The target was the bacterial protein NtpR. Its binding site centred on a short, hydrophobic β-strand, flanked by helices and edged with charged and polar residues.

Target sequence: MIKRMLDLDKPVLAVCRGIQILNIAMDGDMYQDIYTQIDRSLLQHSQNAPLGHGSHFVEVTADSLLHRLTGMDTLRVNSRHHQANRRVKAPLKTSGLASDMIIEAVESEAHRFVLGLQWHPENMLTSGDEASRQIYNGFIEACKSQS

Starting minibinder, 75 residues: MDVDEFMEKMEELKRILKEKGEDLDDGEGYVEFTDPDDGLRMTLIIRDGVAFFYIYNDDDDELAVIIIDDDFFNQ

Predicted complex (target, then binder):
């Protein structure tokens, strides 16, 4: 199903585990456990605080879809994961990185709207997070522009 | 439709799934919803603890997909 949506250039928004499914569908791979597989100090990617709160920062790639949607060079995001993407292959590109180089966002250069996020923007809508609202609005607008 | 209206549709799908008592423990489920207010048709498929929200047009063509994990359903 996801490969069919990609082949038809349909809007895809992939969140948390969804970013990993998207990346695997595009022939990338993933770490099964970043804390055992990566030999450096990492941020805490599994926050104890409620998901309405951002716990760390993501650097947004200039000229990316994510940057166009949010207008921001840096996002404060929630986090609850121990897996992460490792290799991202074209047409996907990395568009968001944590300070420990964990991939937090991917998008496709070959598609109108394909965006993967390692965090949970849906849980930040109720706390008034503007970037989360802009991301979902961008997806909704992409759905409308297909008709 | 704005973000708040869209999220209410996703919450309604979540609510319908929970009321059916389908197989949430195994990470499997299927729900269809047509919003009576605007006629937008959506399906929710849960597979291996991951939710796929499909949005359809009037001709039953897939319009878009959101892929999200089961944390959406545990809150």
């Amino acid at each position: 199903m996801i490969k069919r949506m990609l082949d038809l250039d349909k809007p895809v928004l992939a969140v948390c585990r969804g970013i990993q499914i998207l990346n695997i569908a595009m022939d990338g791979d993933m770490y099964q456990d970043i804390y055992t597989q990566i030999d450096r100090s990492l941020l805490q990617h599994s926050q104890n605080a409620p998901l309405g709160h951002g716990s760390h920062f993501v650097e947004v790639t200039a000229d990316s879809l994510l940057h166009r949607l949010t207008g921001m060079d840096t996002l404060r995001v929630n986090s609850r994961h121990h897996q992460a993407n490792r290799r991202v292959k074209a047409p996907l590109k990395t568009s968001g990185l944590a300070s420990d180089m964990i991939i937090e966002a991917v998008e496709s250069e070959a598609h109108r709207f394909v965006l993967g996020l390692q965090w949970h923007p849906e849980n930040m809508l109720t706390s008034g997070d503007e970037a989360s609202r802009q991301i979902y609005n961008g997806f909704i607008e992409a759905c409308k522009s297909q008709s | 439709m704005d973000v708040d209206e869209f999220m209410e549709k996703m919450e309604e799908l979540k609510r319908i799934l929970k009321e059916k008592g389908e197989d949430l423990d195994d990470g499997e489920g299927y729900v269809e919803f047509t919003d009576p207010d605007d006629g937008l048709r959506m399906t929710l498929i849960i597979r291996d603890g991951v939710a796929f929200f499909y949005i359809y047009n009037d001709d039953d063509d897939e319009l878009a997909v959101i892929i999200i994990d089961d944390d959406f359903f545990n809150q």

All structures and binding outcomes here were predictions, with no experimental measurements behind them.

In the starting model, the binder's fourth strand ran alongside the target's strand, with binder V65 and I67 making backbone hydrogen bonds to target P11, L13 and V15. On one side of this pairing, the binder's first helix lay against target L125, Y136, F139 and I140. On the other, its third strand met target M1, M5, R17 and I21. Each mutant was made from and compared with the parent sequence, meaning the best design up to that point.

The first mutant combined Y54K, I66V and F72L, and predicted affinity decreased. On the binder's third strand, Y54 had covered target M1 and M5, whereas lysine kept only M1 and put a positive charge near target R4. On the fourth strand, the shorter V66 still reached target F139 but not L13, and loop residue L72 lost the phenylalanine's contact with target E122. Binder F52 gained contact with target M1. Charge repulsion and thinner packing were both plausible causes, though the swaps could not be judged separately. The starting design remained the parent sequence.

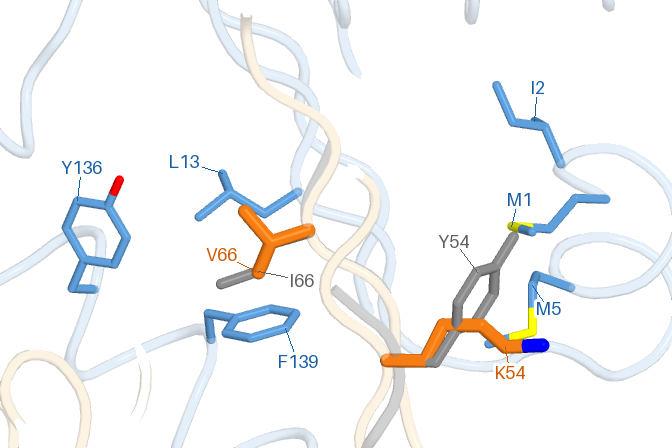
Binder swaps I66V and Y54K near target M1, M5, L13 and F139, with old side chains in gray, new ones in orange and target residues in blue. Throughout, dashed lines are the polar contacts of just the one model drawn; the text counts only contacts that most of the models share.

With I68M, on the fourth strand, the modelled interaction got stronger. Methionine lay against target V15 and E122, just as isoleucine had, so the contacts alone did not explain the gain. Its longer, unbranched side chain may have settled more comfortably into the same space. The swap entered the parent sequence.

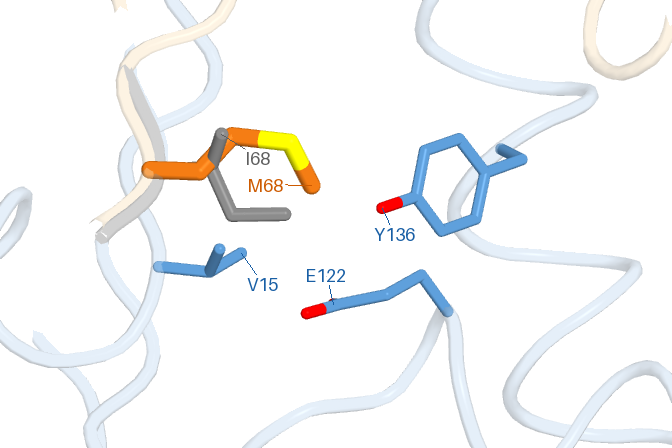
Binder swap I68M beside target V15, E122 and Y136.

M1L, at the binder's N-terminus, decreased predicted affinity. The backbone hydrogen bond to target K144 persisted, and leucine added contact with target I140. Nothing in these contacts accounted for the decline, a reminder that an extra hydrophobic contact need not improve a design. The binder kept its methionine.

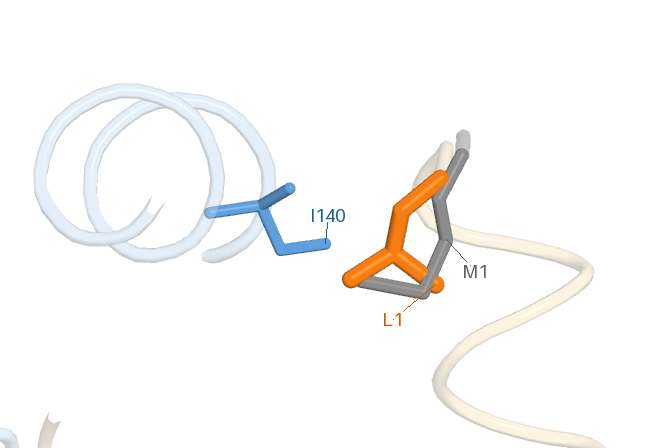
Binder swap M1L next to target I140.

E62Q, in the loop leading into the fourth strand, left predicted affinity about the same. The neutral amide gave up the salt bridge to target R4 while still resting on target M5. Elsewhere, binder G49 gained a backbone hydrogen bond to target R17, and binder F6, Y54 and M68 lost contact with target F139, M5 and V15, respectively. The salt bridge appeared dispensable, but the swap offered no advantage and was not kept.

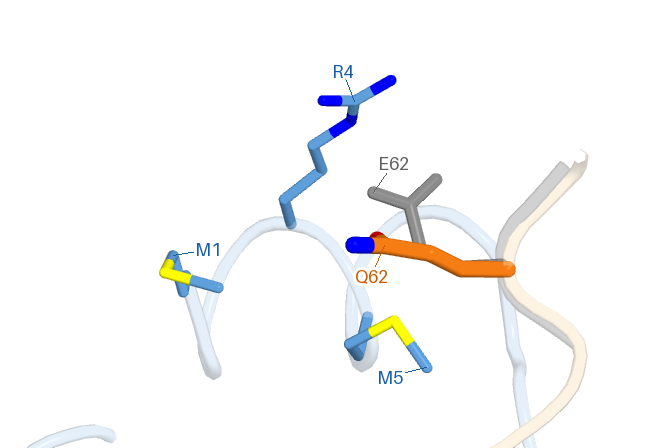
Binder swap E62Q with target M1, R4 and M5.

F6L, F52Y and I67V came together, and predicted affinity increased. In the first helix, L6 preserved the contacts with target F139 and I140. On the third strand, F52 had only grazed target I21, whereas Y52 lay against target M1. V67 retained both the packing with target I2, A14 and G18 and the backbone pairing, as suits a β-branched residue in a strand, although neighbouring binder I66 lost contact with target L13. The new aromatic contact with methionine may have helped, but no mutant isolated it. All three swaps were carried forward.

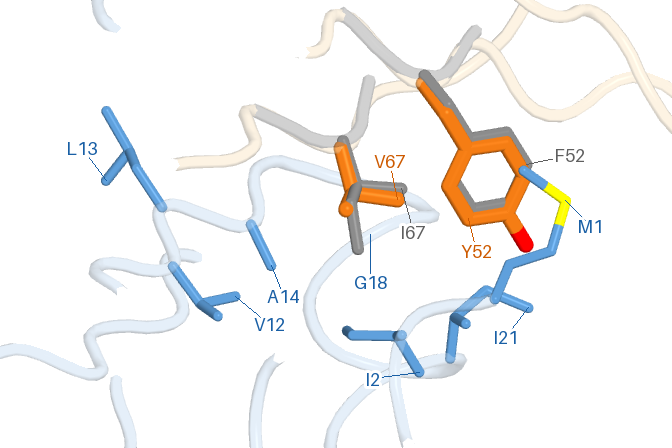
Binder swaps I67V and F52Y among target M1, I2, A14, G18 and I21.

The modelled interaction was essentially unchanged by D37E. This binder loop position had no lasting contact with the target as either acid, so the extra length presumably had nothing to engage. Binder L63 picked up a contact with target C143, and the parent sequence stayed as it was.

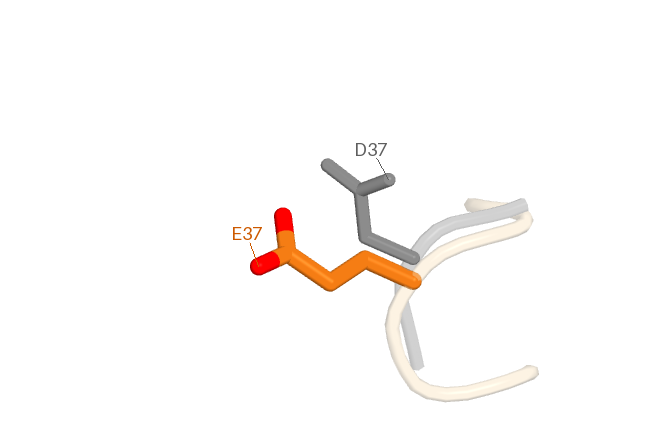
Binder swap D37E, with no target residue near enough to draw.

After D69N, on the fourth strand, predicted affinity held level. Asparagine stayed against target C16 and R17 and added a hydrogen bond to the R17 backbone, while binder M68 lost contact with target E122. A negative charge seemed unnecessary here, despite the nearby arginine. The swap was not adopted.

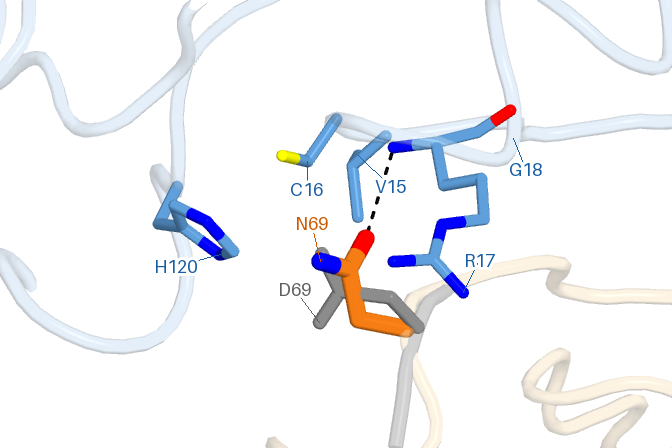
Binder swap D69N near target C16, R17 and G18.

E62P made little difference to predicted affinity. Proline maintained this loop's contact with target M5, but lost the salt bridge to R4 and the backbone hydrogen bond to K10. Binder M68 again slipped away from target E122. As with glutamine, the result suggested that the polar contacts at position 62 contributed little overall. The parent sequence retained E62.

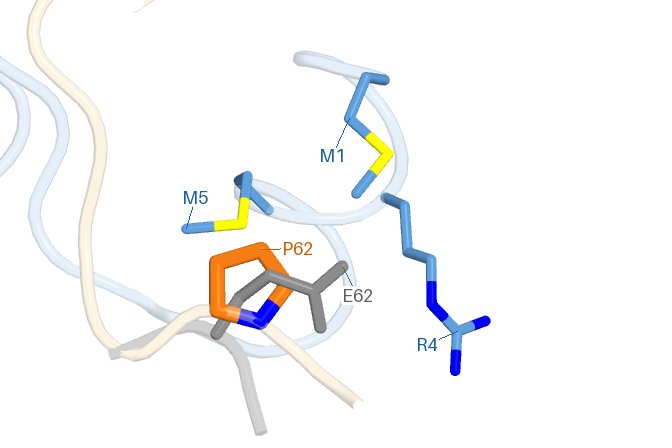
Binder swap E62P beside target M1, R4 and M5.

The Y30E mutant had about the same predicted affinity as the parent sequence. Replacing an aromatic ring with an acid was a large chemical change, but neither side chain engaged the target steadily from this spot on the first strand. The mutant was set aside.

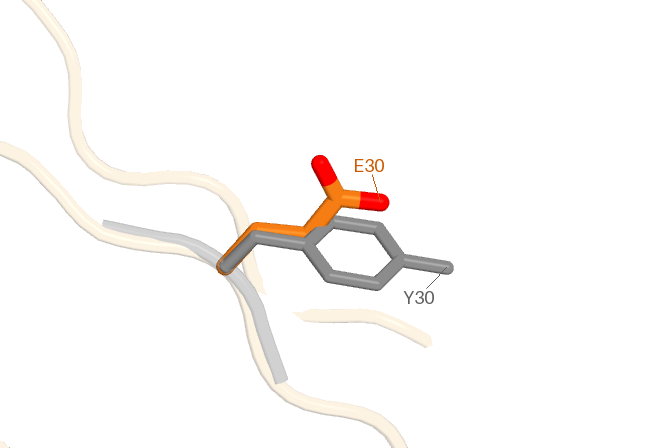
Binder swap Y30E, with no target residue within drawing range.

D70E, in the loop after the fourth strand, left the modelled interaction about as strong as before. Neither acid held a stable contact with the target. The hydrogen bond from binder Q75 to target N123 disappeared at no evident cost, and the swap was not retained.

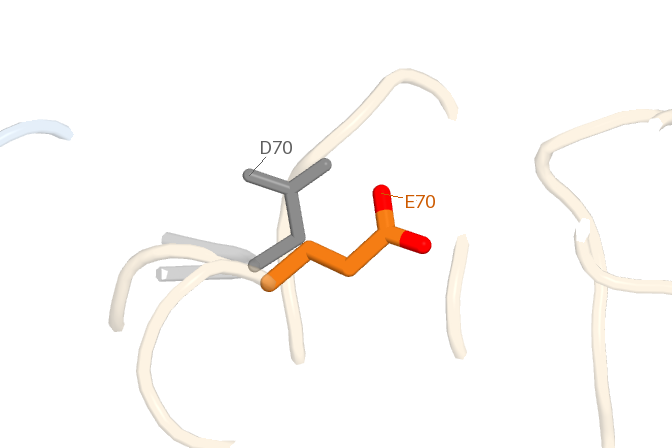
Binder swap D70E, with no target residue close enough to appear.

The combination of D4S, I45N and D71I produced no appreciable change in predicted affinity. S4, in the first helix, lost the salt bridge to target R133, and N45, on the second strand, lost the contact with target M1. Loop residue D71 had merely brushed target R80, and isoleucine found no steady partner. Binder V50 and Q75 also let go of target R17 and N123, respectively. These contacts seemed to carry little weight, although opposing effects could have cancelled. None of the swaps was kept.

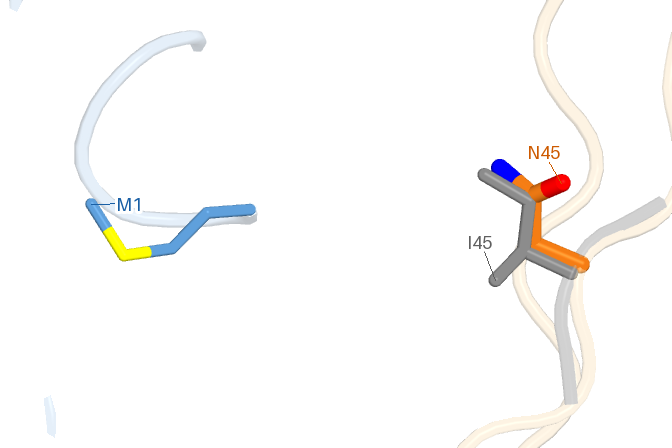
Binder swap I45N next to target M1.

With M1Y, L63Q and V65Q, the modelled interaction got much weaker. Binder M1 had been only loosely engaged in the parent sequence, while Y1 rested on target I140 and made a backbone hydrogen bond to K144. On the fourth strand, Q63 shifted its packing from target Q146 to C143 and added a hydrogen bond to the C143 backbone. Q65 preserved the strand pairing, but its side chain met target I2 and M5 in place of M5 and V12. Putting a polar amide among these hydrophobic residues was a likely penalty, since it would shed water without good replacement partners. The other swaps may have contributed, especially as replacing binder M1 had already hurt once. The mutant was dropped.

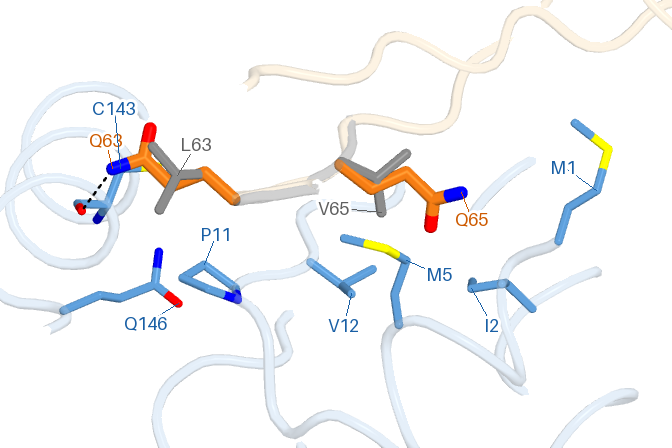
Binder swaps V65Q and L63Q among target I2, M5, V12, C143 and Q146.

L13A, Y54F and E62A together left predicted affinity roughly where it was. Binder position 13, in the first helix, had no steady target contact before or after. F54 lost the tyrosine's hydrogen bond to the target M1 backbone but still covered M1 and M5, suggesting that the ring mattered more than the hydroxyl. A62 gave up the salt bridge to target R4, which binder D61 took over while also touching target L8. Binder M1 gained contact with target I140, whereas binder V50, I55 and M68 lost target R17, F139 and V15, respectively. The parent sequence was unchanged.

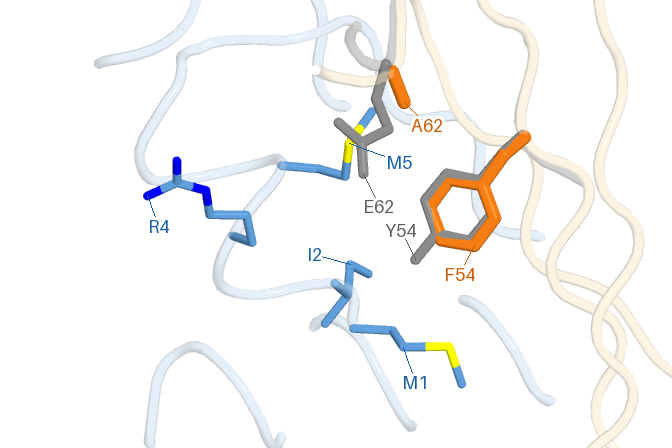
Binder swaps E62A and Y54F with target M1, I2, R4 and M5.

R47M, on the second strand, had no clear effect on predicted affinity. Arginine had only skimmed target M1, and methionine made no lasting contact, so there was probably little to lose. Binder L63 gained contact with target C143 as binder M68 lost target E122. The swap was not carried forward.

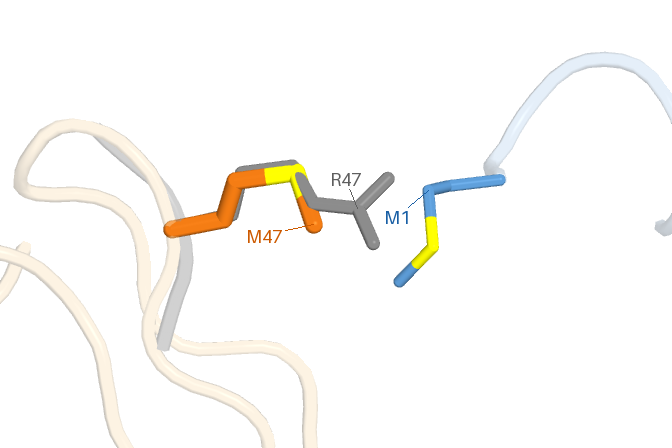
Binder swap R47M near target M1.

For the mutant carrying D48L, V67G and D69V, predicted affinity decreased sharply. Loop residue L48 lost the backbone hydrogen bond to target R17, while V69 still lay against target C16 and R17. G67 lost the packing with target I2, A14 and G18 and the backbone bond to L13, keeping only its pairing with V15. Farther away, binder L6, I45 and L63 lost interactions with target F139, M1 and Q146, respectively. Glycine, with no side chain and a poor strand propensity, probably loosened the centre of the interface, though its effect was not isolated. These swaps were discarded.

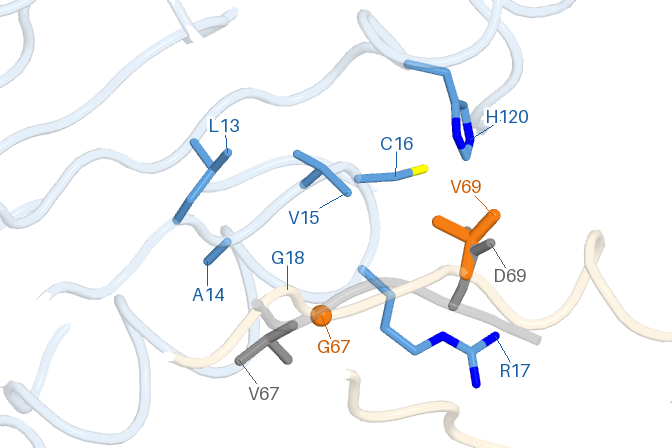
Binder swaps V67G and D69V along target L13, A14, V15, C16, R17 and G18.

D71E left the modelled interaction at about the same strength. Where aspartate had scarcely reached target R80, the longer glutamate formed a salt bridge with it and touched target L51 and H120. Binder L63 also gained contact with target C143. The cost of desolvating and ordering a charged loop residue may have offset these additions, and the swap was not kept.

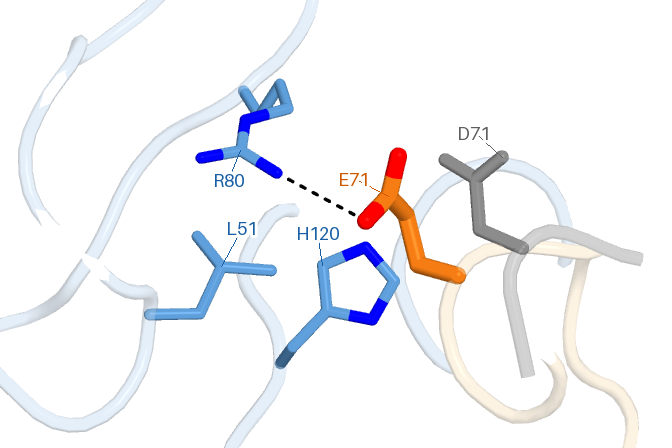
Binder swap D71E beside target L51, R80 and H120.

The best design overall carried F6L, F52Y, I67V and I68M. Its predicted affinity was far higher than that of the starting design, and its interface was modelled with confidence.

Final sequence: MDVDELMEKMEELKRILKEKGEDLDDGEGYVEFTDPDDGLRMTLIIRDGVAYFYIYNDDDDELAVIVMDDDFFNQ

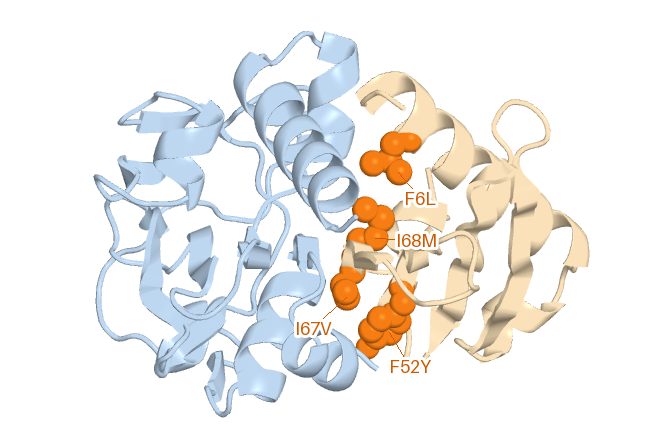
The whole final complex, with the target in pale blue, the binder in pale orange and side chains that differ from the start as orange spheres.

The predictions favored a binder that paired its fourth strand with target P11 to V15 and surrounded that pairing with hydrophobic side chains. On one face, this meant valines at binder positions 65 and 67. On the other, it meant A64 and I66 against target F139 and methionine at 68, the only swap to increase predicted affinity by itself. The best models also had aromatic rings at binder 52 and 54 over the target's M1 and M5 patch, hydrophobic residues at binder 3, 6 and 7 against target L125, Y136, F139 and I140, and the original methionine at binder position 1.

Salt bridges from binder positions 4, 62 and 71 could be lost or gained with little predicted effect, and swaps confined to positions away from the target changed little. The changes to avoid were leucine at position 1 and, on the less certain evidence of combined swaps, glutamine at 65, glycine at 67 and a positive charge at 54 near target R4.